# Swapping side chains in an antibody against a fungal homeobox protein

The target was a homeobox-domain-containing protein from Conidiobolus coronatus, possibly just one domain of it. The site combined a loop carrying proline and phenylalanine with neighbouring helices rich in lysine, arginine and glutamine. All structures here were computer models, and the effects on binding were predicted from them rather than measured.

Target sequence: MNGRLRSRSQSKSFLPRRKRVTTKQLQVLNEQFKKNPFPSIEQRSKLSDILDISAKSIQIWFQNKRQTIRNNY

Starting antibody Fv: VH: EVQLQQSGAELVKPGASVKISCKASGYTSTHDLMNWVKQSRGKSLEWIGYIYLKSGATNYNQRFKGKATLTVDKSSSTAYIQLNSLTSEDSAVYYCARLNILRYDALDYWGQGTSVTVSS VL: DIVMTQTTSSLSASLGDRVTISCRASQDINNTLNWYQQKPDGTVKLLLYYTSNLASGVPSRFSGSGSGTDYSLTISNLEPEDIATYYCQQGLDVPMTFGGGTKLEIK

A model of the two together, with the target as the first chain:
Amino acid sequence: MNGRLRSRSQSKSFLPRRKRVTTKQLQVLNEQFKKNPFPSIEQRSKLSDILDISAKSIQIWFQNKRQTIRNNY
Amino acid sequence: EVQLQQSGAELVKPGASVKISCKASGYTSTHDLMNWVKQSRGKSLEWIGYIYLKSGATNYNQRFKGKATLTVDKSSSTAYIQLNSLTSEDSAVYYCARLNILRYDALDYWGQGTSVTVSS
Amino acid sequence: DIVMTQTTSSLSASLGDRVTISCRASQDINNTLNWYQQKPDGTVKLLLYYTSNLASGVPSRFSGSGSGTDYSLTISNLEPEDIATYYCQQGLDVPMTFGGGTKLEIK
């Protein structure tokens, strides 16, 4: 389910250049991060299929999450 | 002071198995990815895999699937690598090295290395 | 797998020299490049992480630079204890991969 089929009617949204992660997608990503904060290509491919997010975007998300945790200390 | 102490050198016959230990001390290790790295004589470093001490989750280099098994004993802060069906190609120095996810995406402390020699 | 290449396998230099060791990645690694020093006795230490950050206790004569696929380690004012083999390593992706190493000898 790509978010472009359902526009943001109240905000008069135009096609964004990239999609934002939904609350449910974020929950899955955070749960997977707790289990394994450095996923392999195979694990990212599985997440990509489940979440309909590119494997590269998932790689970047995990890298950014690790950096965010470090910066908050 | 973080220290990773590995078990001693192994001389084994082809077909045998060996289990190398890596004991972490000087800190609480639950946020560690404990990595294992192989170095054959005169060659570069080759990443084998890691085990995440918090969850027990593992990632293996595809080249070592079936060869290496990573485990951890959380109560003693000790990680293990078991190498199966040994051949002369498995003769190398094996290092443990940690990646602490609260510090760096890097192997910031290394064990002293464990030499494994498989007699031909 | 991301291939890391150190084209110079061995390097000789004099005490006090400035030395640069190169490392190239087979694809953009977004500055996730680490450097390790392996002494002749086999001891391995982290020198630099994320391209240019010095690890704890590493002398300031070590520095790192680069981006994209091209990275370098520079050692200024070479000291006798710098006799070692230097490895680059990408930390972006699994499997983590190392360069072939550059052995530094001091004349």
């Amino acid at each position: 389910m790509n978010g472009r089929l359902r526009s943001r009617s109240q905000s008069k949204s135009f096609l964004p250049r990239r999609k934002r992660v939904t609350t449910k997608q974020l929950q899955v990503l955070n749960e997977q991060f707790k289990k394994n904060p450095f996923p392999s290509i195979e694990q990212r491919s599985k997440l990509s299929d489940i979440l309909d997010i590119s494997a590269k975007s998932i790689q970047i998300w995990f890298q950014n999450k690790r950096q965010t945790i470090r910066n908050n200390y | 002071e973080v220290q990773l102490q590995q078990s001693g050198a192994e001389l084994v016959k082809p077909g045998a198995s060996v289990k190398i230990s890596c004991k972490a001390s000087g800190y609480t290790s639950t946020h560690d990815l404990m990595n294992w790295v192989k170095q054959s004589r005169g060659k570069s470093l080759e990443w084998i895999g890691y085990i995440y001490l918090k969850s027990g989750a593992t990632n293996y280099n595809q080249r070592f699937k079936g060869k290496a098994t990573l485990t951890v004993d959380k109560s003693s802060s000790t990680a293990y690598i078991q190498l199966n069906s040994l051949t002369s190609e498995d003769s190398a120095v094996y290092y443990c090295a940690r990646l602490n996810i609260l510090r760096y995406d890097a192997l910031d402390y290394w064990g002293q290395g464990t030499s494994v020699t498989v007699s031909s | 797998d991301i291939v890391m290449t150190q084209t110079t396998s061995s390097l000789s230099a004099s005490l006090g020299d400035r030395v640069t060791i190169s490392c190239r990645a087979s694809q953009d690694i977004n500055n996730t490049l680490n450097w390790y020093q392996q002494k002749p006795d086999g001891t391995v230490k982290l020198l630099l992480y994320y391209t240019s950050n010095l690890a704890s206790g590493v002398p300031s004569r070590f520095s790192g630079s680069g981006s994209g696929t091209d990275y370098s380690l520079t050692i200024s004012n070479l000291e006798p204890e710098d006799i070692a083999t230097y490895y680059c390593q990408q930390g972006l992706d699994v499997p983590m991969t190392f360069g072939g190493g550059t052995k530094l000898e001091i004349k």

Numbering runs sequentially along each chain. Each round was compared with the parent sequence, the best design up to that point.

## Round 1: heavy-chain leucine 102 to glutamate, arginine 103 to glutamate and tyrosine 104 to threonine

These swaps covered adjacent CDR-H3 residues. Leu102 rested against target Tyr73, Arg103 grazed target Arg70, and the Tyr104 backbone hydrogen-bonded to that arginine. Predicted affinity fell. The variant could not be placed reliably, and no single swap could be blamed.

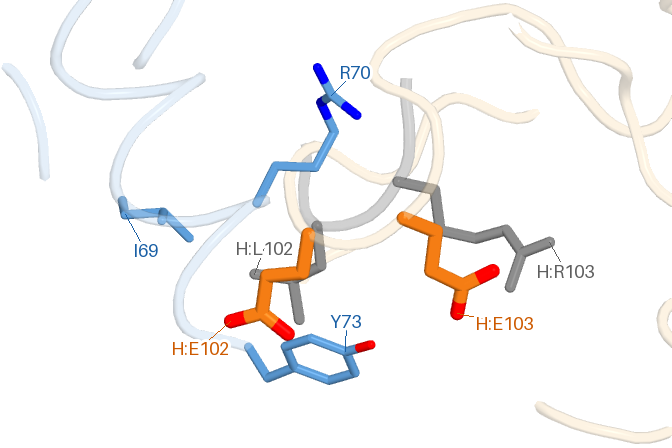
Heavy-chain leucine 102 and arginine 103 to glutamate near target Ile69, Arg70 and Tyr73, with old side chains gray, new ones orange and target residues blue. Here and below, any dashes link polar atoms that lie close in one sampled model; some don't hold up in repeat predictions, and the text doesn't count them.

## Round 2: heavy-chain aspartate 105 to leucine

Asp105, in CDR-H3, formed salt bridges with target Arg66 and Arg70. Leucine was predicted to be harmful, and the binding position became uncertain. In this parent sequence, probably too little else compensated for the lost charge pairing.

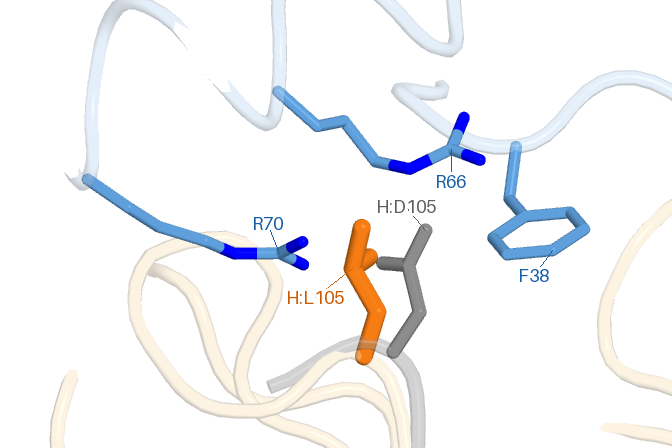
Heavy-chain aspartate 105 to leucine, laid onto the earlier pose, with target Phe38, Arg66 and Arg70.

## Round 3: heavy-chain alanine 57 to tyrosine

Ala57 sat in CDR-H2 against target Asn36. The swap was predicted to be harmless but no improvement, and was not kept. Tyrosine reached target Lys35 as well as Asn36, suggesting room for a ring but little reward for touching these polar side chains.

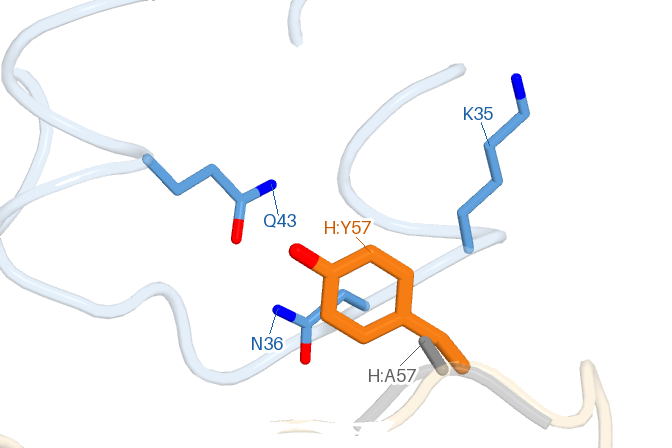
Heavy-chain alanine 57 to tyrosine, with target Lys35, Asn36 and Gln43.

## Round 4: heavy-chain lysine 54 to arginine and light-chain threonine 32 to aspartate

Lys54 in CDR-H2 had no lasting target contact, while Thr32 in CDR-L1 only brushed target Gln63. The variant was expected to be a stronger binder and became the parent sequence.

Light-chain Asp32 hydrogen-bonded to target Gln63 and formed a salt bridge with Arg66, whereas heavy-chain Arg54 just reached target Lys34. Light-chain Asn30 and Leu92 also engaged Gln63, although light-chain Asp93 left target Ile41. A carboxylate suited this amide and arginine pair, making Asp32 the likelier contributor, but neither swap was tested alone.

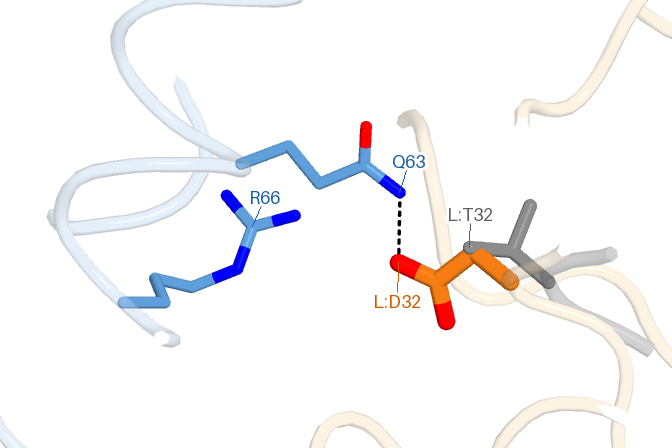
Light-chain threonine 32 to aspartate, with target Gln63 and Arg66.

## Round 5: heavy-chain asparagine 59 to glycine and aspartate 105 to glutamate, light-chain leucine 92 to arginine

Asn59 in CDR-H2 hydrogen-bonded to the backbone of target Phe38. Asp105 held both its salt bridges and touched Phe38, and Leu92 in CDR-L3 lay against target Gln59 and Gln63.

Predicted affinity dropped sharply, and no dependable complex emerged. Glycine could not supply the side-chain hydrogen bond, glutamate lengthened the acid's reach, and arginine brought positive charge toward a basic helix. Any of these might have mattered.

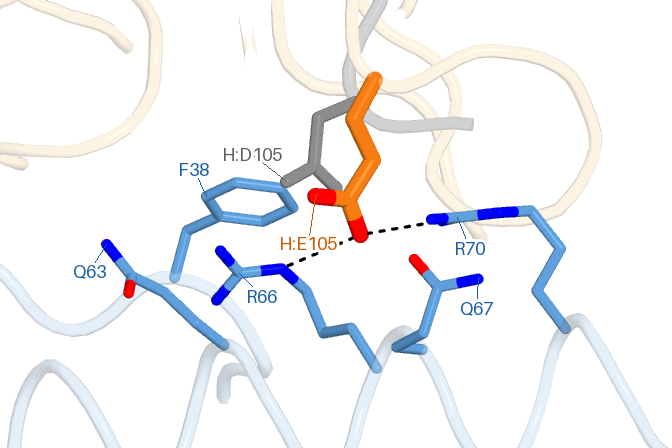
Heavy-chain aspartate 105 to glutamate, with target Phe38, Gln63, Arg66, Gln67 and Arg70.

## Round 6: heavy-chain leucine 33 to phenylalanine, asparagine 59 to glutamine and tyrosine 104 to tryptophan

Leu33 in CDR-H1 nestled against target Pro37 and Phe38. Asn59 bonded to the Phe38 backbone, and Tyr104 bonded through its own backbone to target Arg70. The variant scored far below the parent sequence, with its placement unresolved. All three side chains grew, so crowding was plausible.

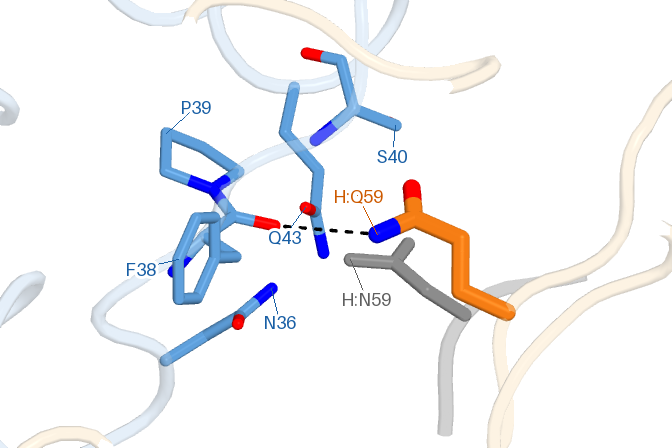
Heavy-chain asparagine 59 to glutamine, with target Asn36, Phe38, Pro39, Ser40 and Gln43.

## Round 7: heavy-chain leucine 99 to phenylalanine and light-chain leucine 92 to valine

Leu99 in CDR-H3 touched target Phe38, and Leu92 covered target Gln59 and Gln63. This pair was expected to make a much weaker binder, and gave no trustworthy pose. Both positions stayed hydrophobic, which pointed to shape: a ring may have crowded Phe38, or valine may have fallen short of the glutamines.

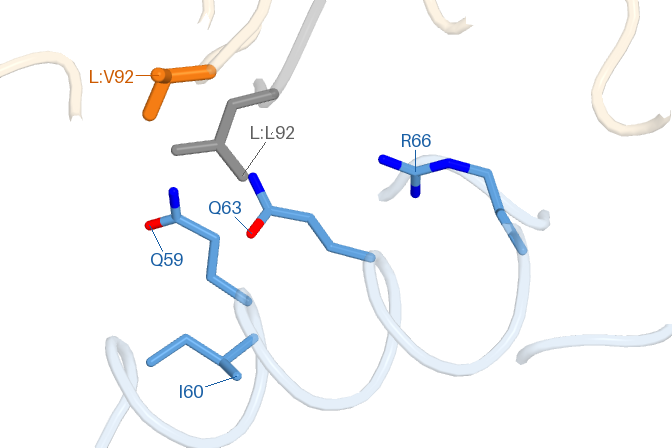
Light-chain leucine 92 to valine, with target Gln59, Ile60, Gln63 and Arg66.

## Round 8: heavy-chain arginine 103 to threonine

Arg103 in CDR-H3 made only glancing contact with target Arg70. Predicted affinity fell steeply. Threonine kept the same marginal touch, so the contacts did not explain the loss. The arginine, also replaced in round 1, may have supported the loop's conformation.

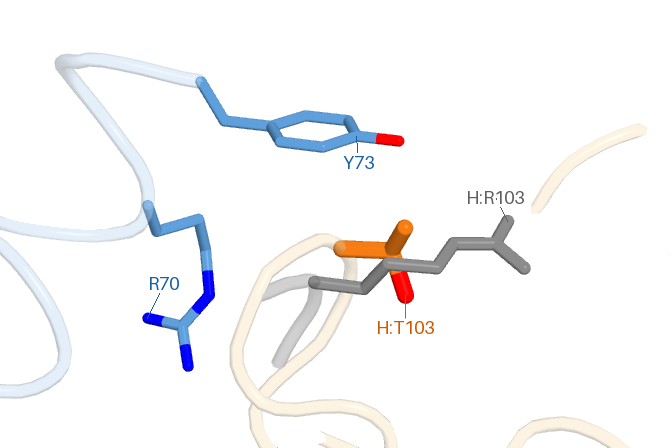
Heavy-chain arginine 103 to threonine, with target Arg70 and Tyr73.

## Round 9: heavy-chain tyrosine 52 to valine and asparagine 59 to tryptophan, light-chain leucine 92 to glutamine

Tyr52 in CDR-H2 lay across target Lys35 and Pro37. Asn59 held the target's Phe38 backbone, and Leu92 met target Gln59 and Gln63. Together the swaps were predicted to be very harmful, leaving the complex ill-defined. Losing the ring against proline, replacing a small amide with a bulky indole, or making position 92 polar could each have contributed.

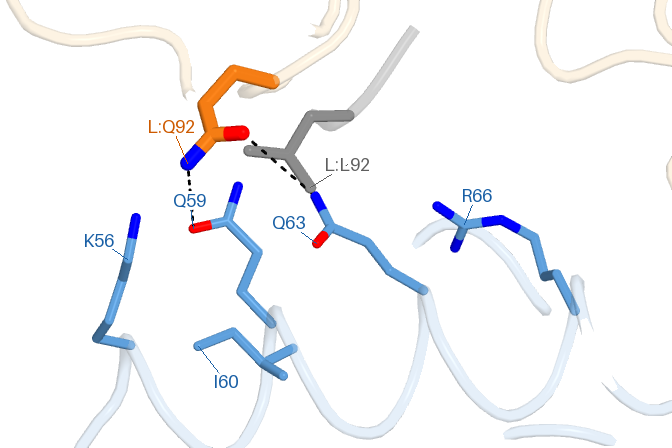
Light-chain leucine 92 to glutamine, with target Lys56, Gln59, Ile60, Gln63 and Arg66.

## Round 10: heavy-chain arginine 54 to glutamate and asparagine 59 to leucine, light-chain aspartate 32 to serine

Arg54 skimmed target Lys34, Asn59 bonded to the target's Phe38 backbone, and Asp32 engaged target Gln63 and Arg66. The design scored well below the parent sequence and found no settled position. Leucine's side chain could not hydrogen-bond and serine lacked a charge, which may have outweighed any attraction between glutamate and Lys34.

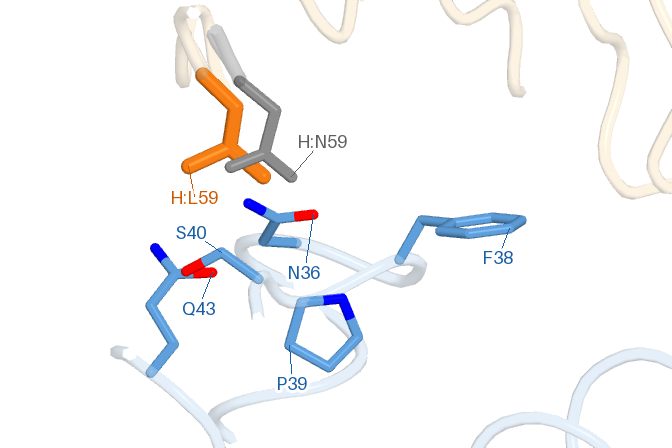
Heavy-chain asparagine 59 to leucine, with target Asn36, Phe38, Pro39, Ser40 and Gln43.

## Round 11: heavy-chain isoleucine 101 to aspartate

Ile101 in CDR-H3 fitted among target Pro37, Arg66 and Ile69, its backbone bonding to Arg70. With aspartate, the antibody was expected to be a far weaker binder, and its pose was doubtful. Despite the nearby arginines, this spot probably needed a nonpolar side chain, since shielding a carboxylate from water against proline and isoleucine is costly.

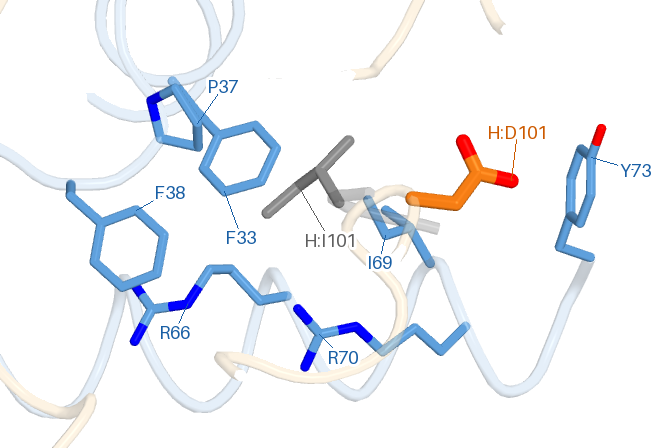
Heavy-chain isoleucine 101 to aspartate, laid onto the earlier pose, with target Phe33, Pro37, Phe38, Arg66, Ile69, Arg70 and Tyr73.

## Round 12: heavy-chain tyrosine 52 to arginine and light-chain isoleucine 29 to valine

Tyr52 covered target Lys35 and Pro37, while Ile29 in CDR-L1 scarcely reached target Gln63. Predicted affinity plunged, and the models offered no firm arrangement. Trading a ring for a positive charge beside lysine seemed the likelier cause, though valine could not be excluded.

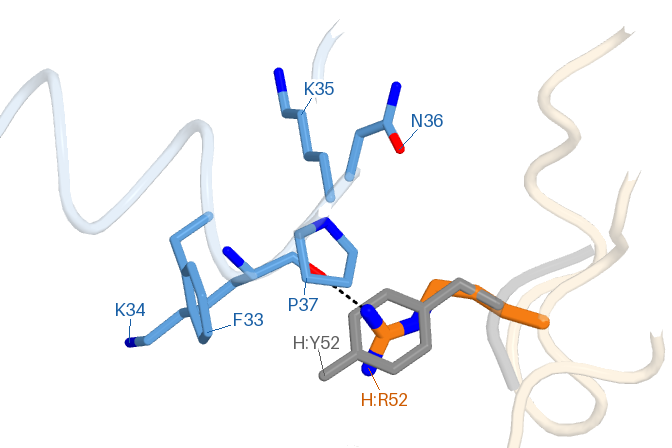
Heavy-chain tyrosine 52 to arginine, with target Phe33, Lys34, Lys35, Asn36 and Pro37.

## Round 13: heavy-chain tyrosine 104 to threonine

Tyr104 in CDR-H3 held target Arg70 through its backbone alone. Predicted affinity rose, and this variant became the parent sequence.

Threonine preserved that bond. Light-chain Tyr50 gained contact with target Gln67, while light-chain Asp32 lost its hydrogen bond to Gln63. The smaller side chain may have let the light chain settle differently against the helix. In hindsight, the glutamates were the likelier problem in round 1, although the parent sequence differed.

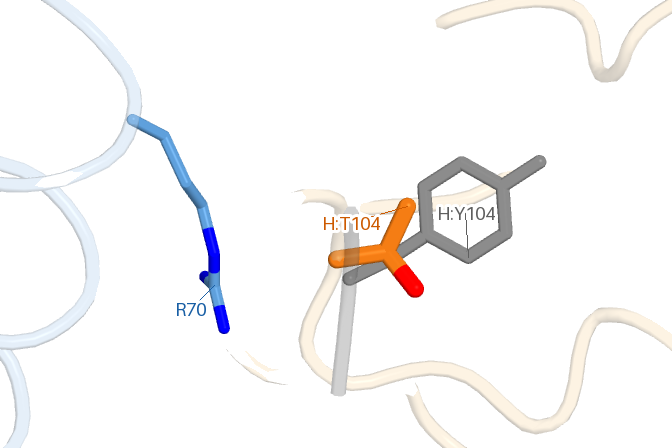
Heavy-chain tyrosine 104 to threonine, with target Arg70.

## Round 14: heavy-chain tyrosine 52 to phenylalanine and aspartate 105 to glutamate

Tyr52 leaned on target Lys35 and Pro37, and Asp105 touched target Phe38 while pairing with Arg66 and Arg70. These conservative swaps were predicted to be strongly harmful, with no reliable placement. Either the tyrosine hydroxyl mattered in a way the contacts did not show, or the longer acid fitted poorly, as it might have in round 5.

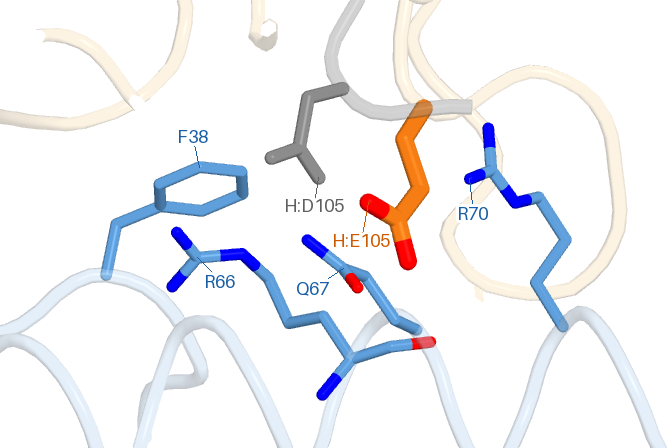
Heavy-chain aspartate 105 to glutamate, with target Phe38, Arg66, Gln67 and Arg70.

## Round 15: heavy-chain glycine 56 to aspartate, leucine 102 to glutamine and aspartate 105 to leucine

Gly56 in CDR-H2 had no persistent target contact. Leu102 now touched target Ile69, and Asp105 still met target Phe38, Arg66 and Arg70. The variant scored above the parent sequence, and all three swaps were kept.

Asp56 stayed clear of the target. Gln102 lay against target Tyr73 and hydrogen-bonded to it, while Leu105 rested along target Arg66, Gln67 and Arg70. Light-chain Tyr49 and Tyr50 reached Arg70, and light-chain Asp32 regained its Gln63 bond but lost its salt bridge. Heavy-chain Ile101 gave up Arg66 and its backbone bond to Arg70.

Nonpolar contact along the arginine side chains appeared to replace charge pairing. Leu105 alone had lowered predicted affinity in round 2, so its effect probably depended on the accompanying or earlier swaps.

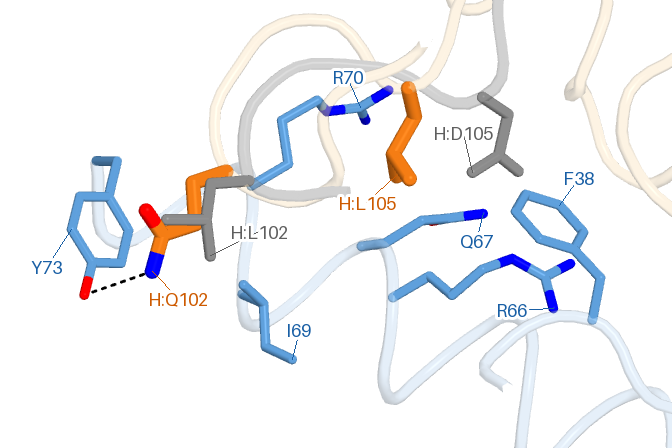
Heavy-chain aspartate 105 to leucine and leucine 102 to glutamine, with target Phe38, Arg66, Gln67, Ile69, Arg70 and Tyr73.

## The resulting design

The round 15 design was the best overall, scoring far above the start with a confidently modelled interface. It carried heavy-chain Arg54, Asp56, Gln102, Thr104 and Leu105, plus light-chain Asp32.

Final sequence: VH: EVQLQQSGAELVKPGASVKISCKASGYTSTHDLMNWVKQSRGKSLEWIGYIYLRSDATNYNQRFKGKATLTVDKSSSTAYIQLNSLTSEDSAVYYCARLNIQRTLALDYWGQGTSVTVSS VL: DIVMTQTTSSLSASLGDRVTISCRASQDINNDLNWYQQKPDGTVKLLLYYTSNLASGVPSRFSGSGSGTDYSLTISNLEPEDIATYYCQQGLDVPMTFGGGTKLEIK

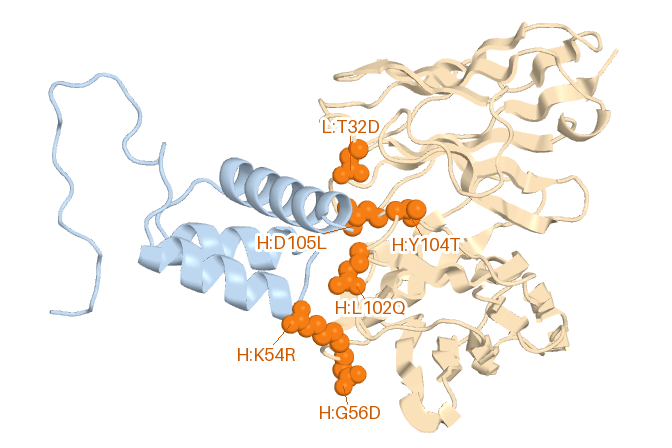
The final complex, with the target pale blue, the binder pale orange and side chains that differ from the start as orange spheres.

## What this target wants

The predictions favored nonpolar cover for target Pro37 and Phe38, supplied by heavy-chain Leu33, Tyr52, Leu99 and Ile101 and light-chain Val94 and Met96. Heavy-chain Tyr50, Ser55 and Asn59 added hydrogen bonds to the nearby target backbone.

Along the helices, they favored polar partners for target Gln63 in light-chain Asn30 and Asp32, with light-chain Leu92 alongside and Asp93 paired with target Arg44. Target Arg66 and Arg70 accepted either aspartate or, in the final context, leucine at heavy-chain 105. Nearby, the preferred heavy-chain residues were threonine at 104 and, in combination, glutamine at 102 facing target Tyr73.

The clearest things to avoid were aspartate at heavy-chain 101 and threonine in place of heavy-chain Arg103. Glutamate at heavy-chain 105, and replacements of heavy-chain Tyr52, Asn59 or light-chain Leu92, always accompanied large predicted losses, though only ever alongside other swaps.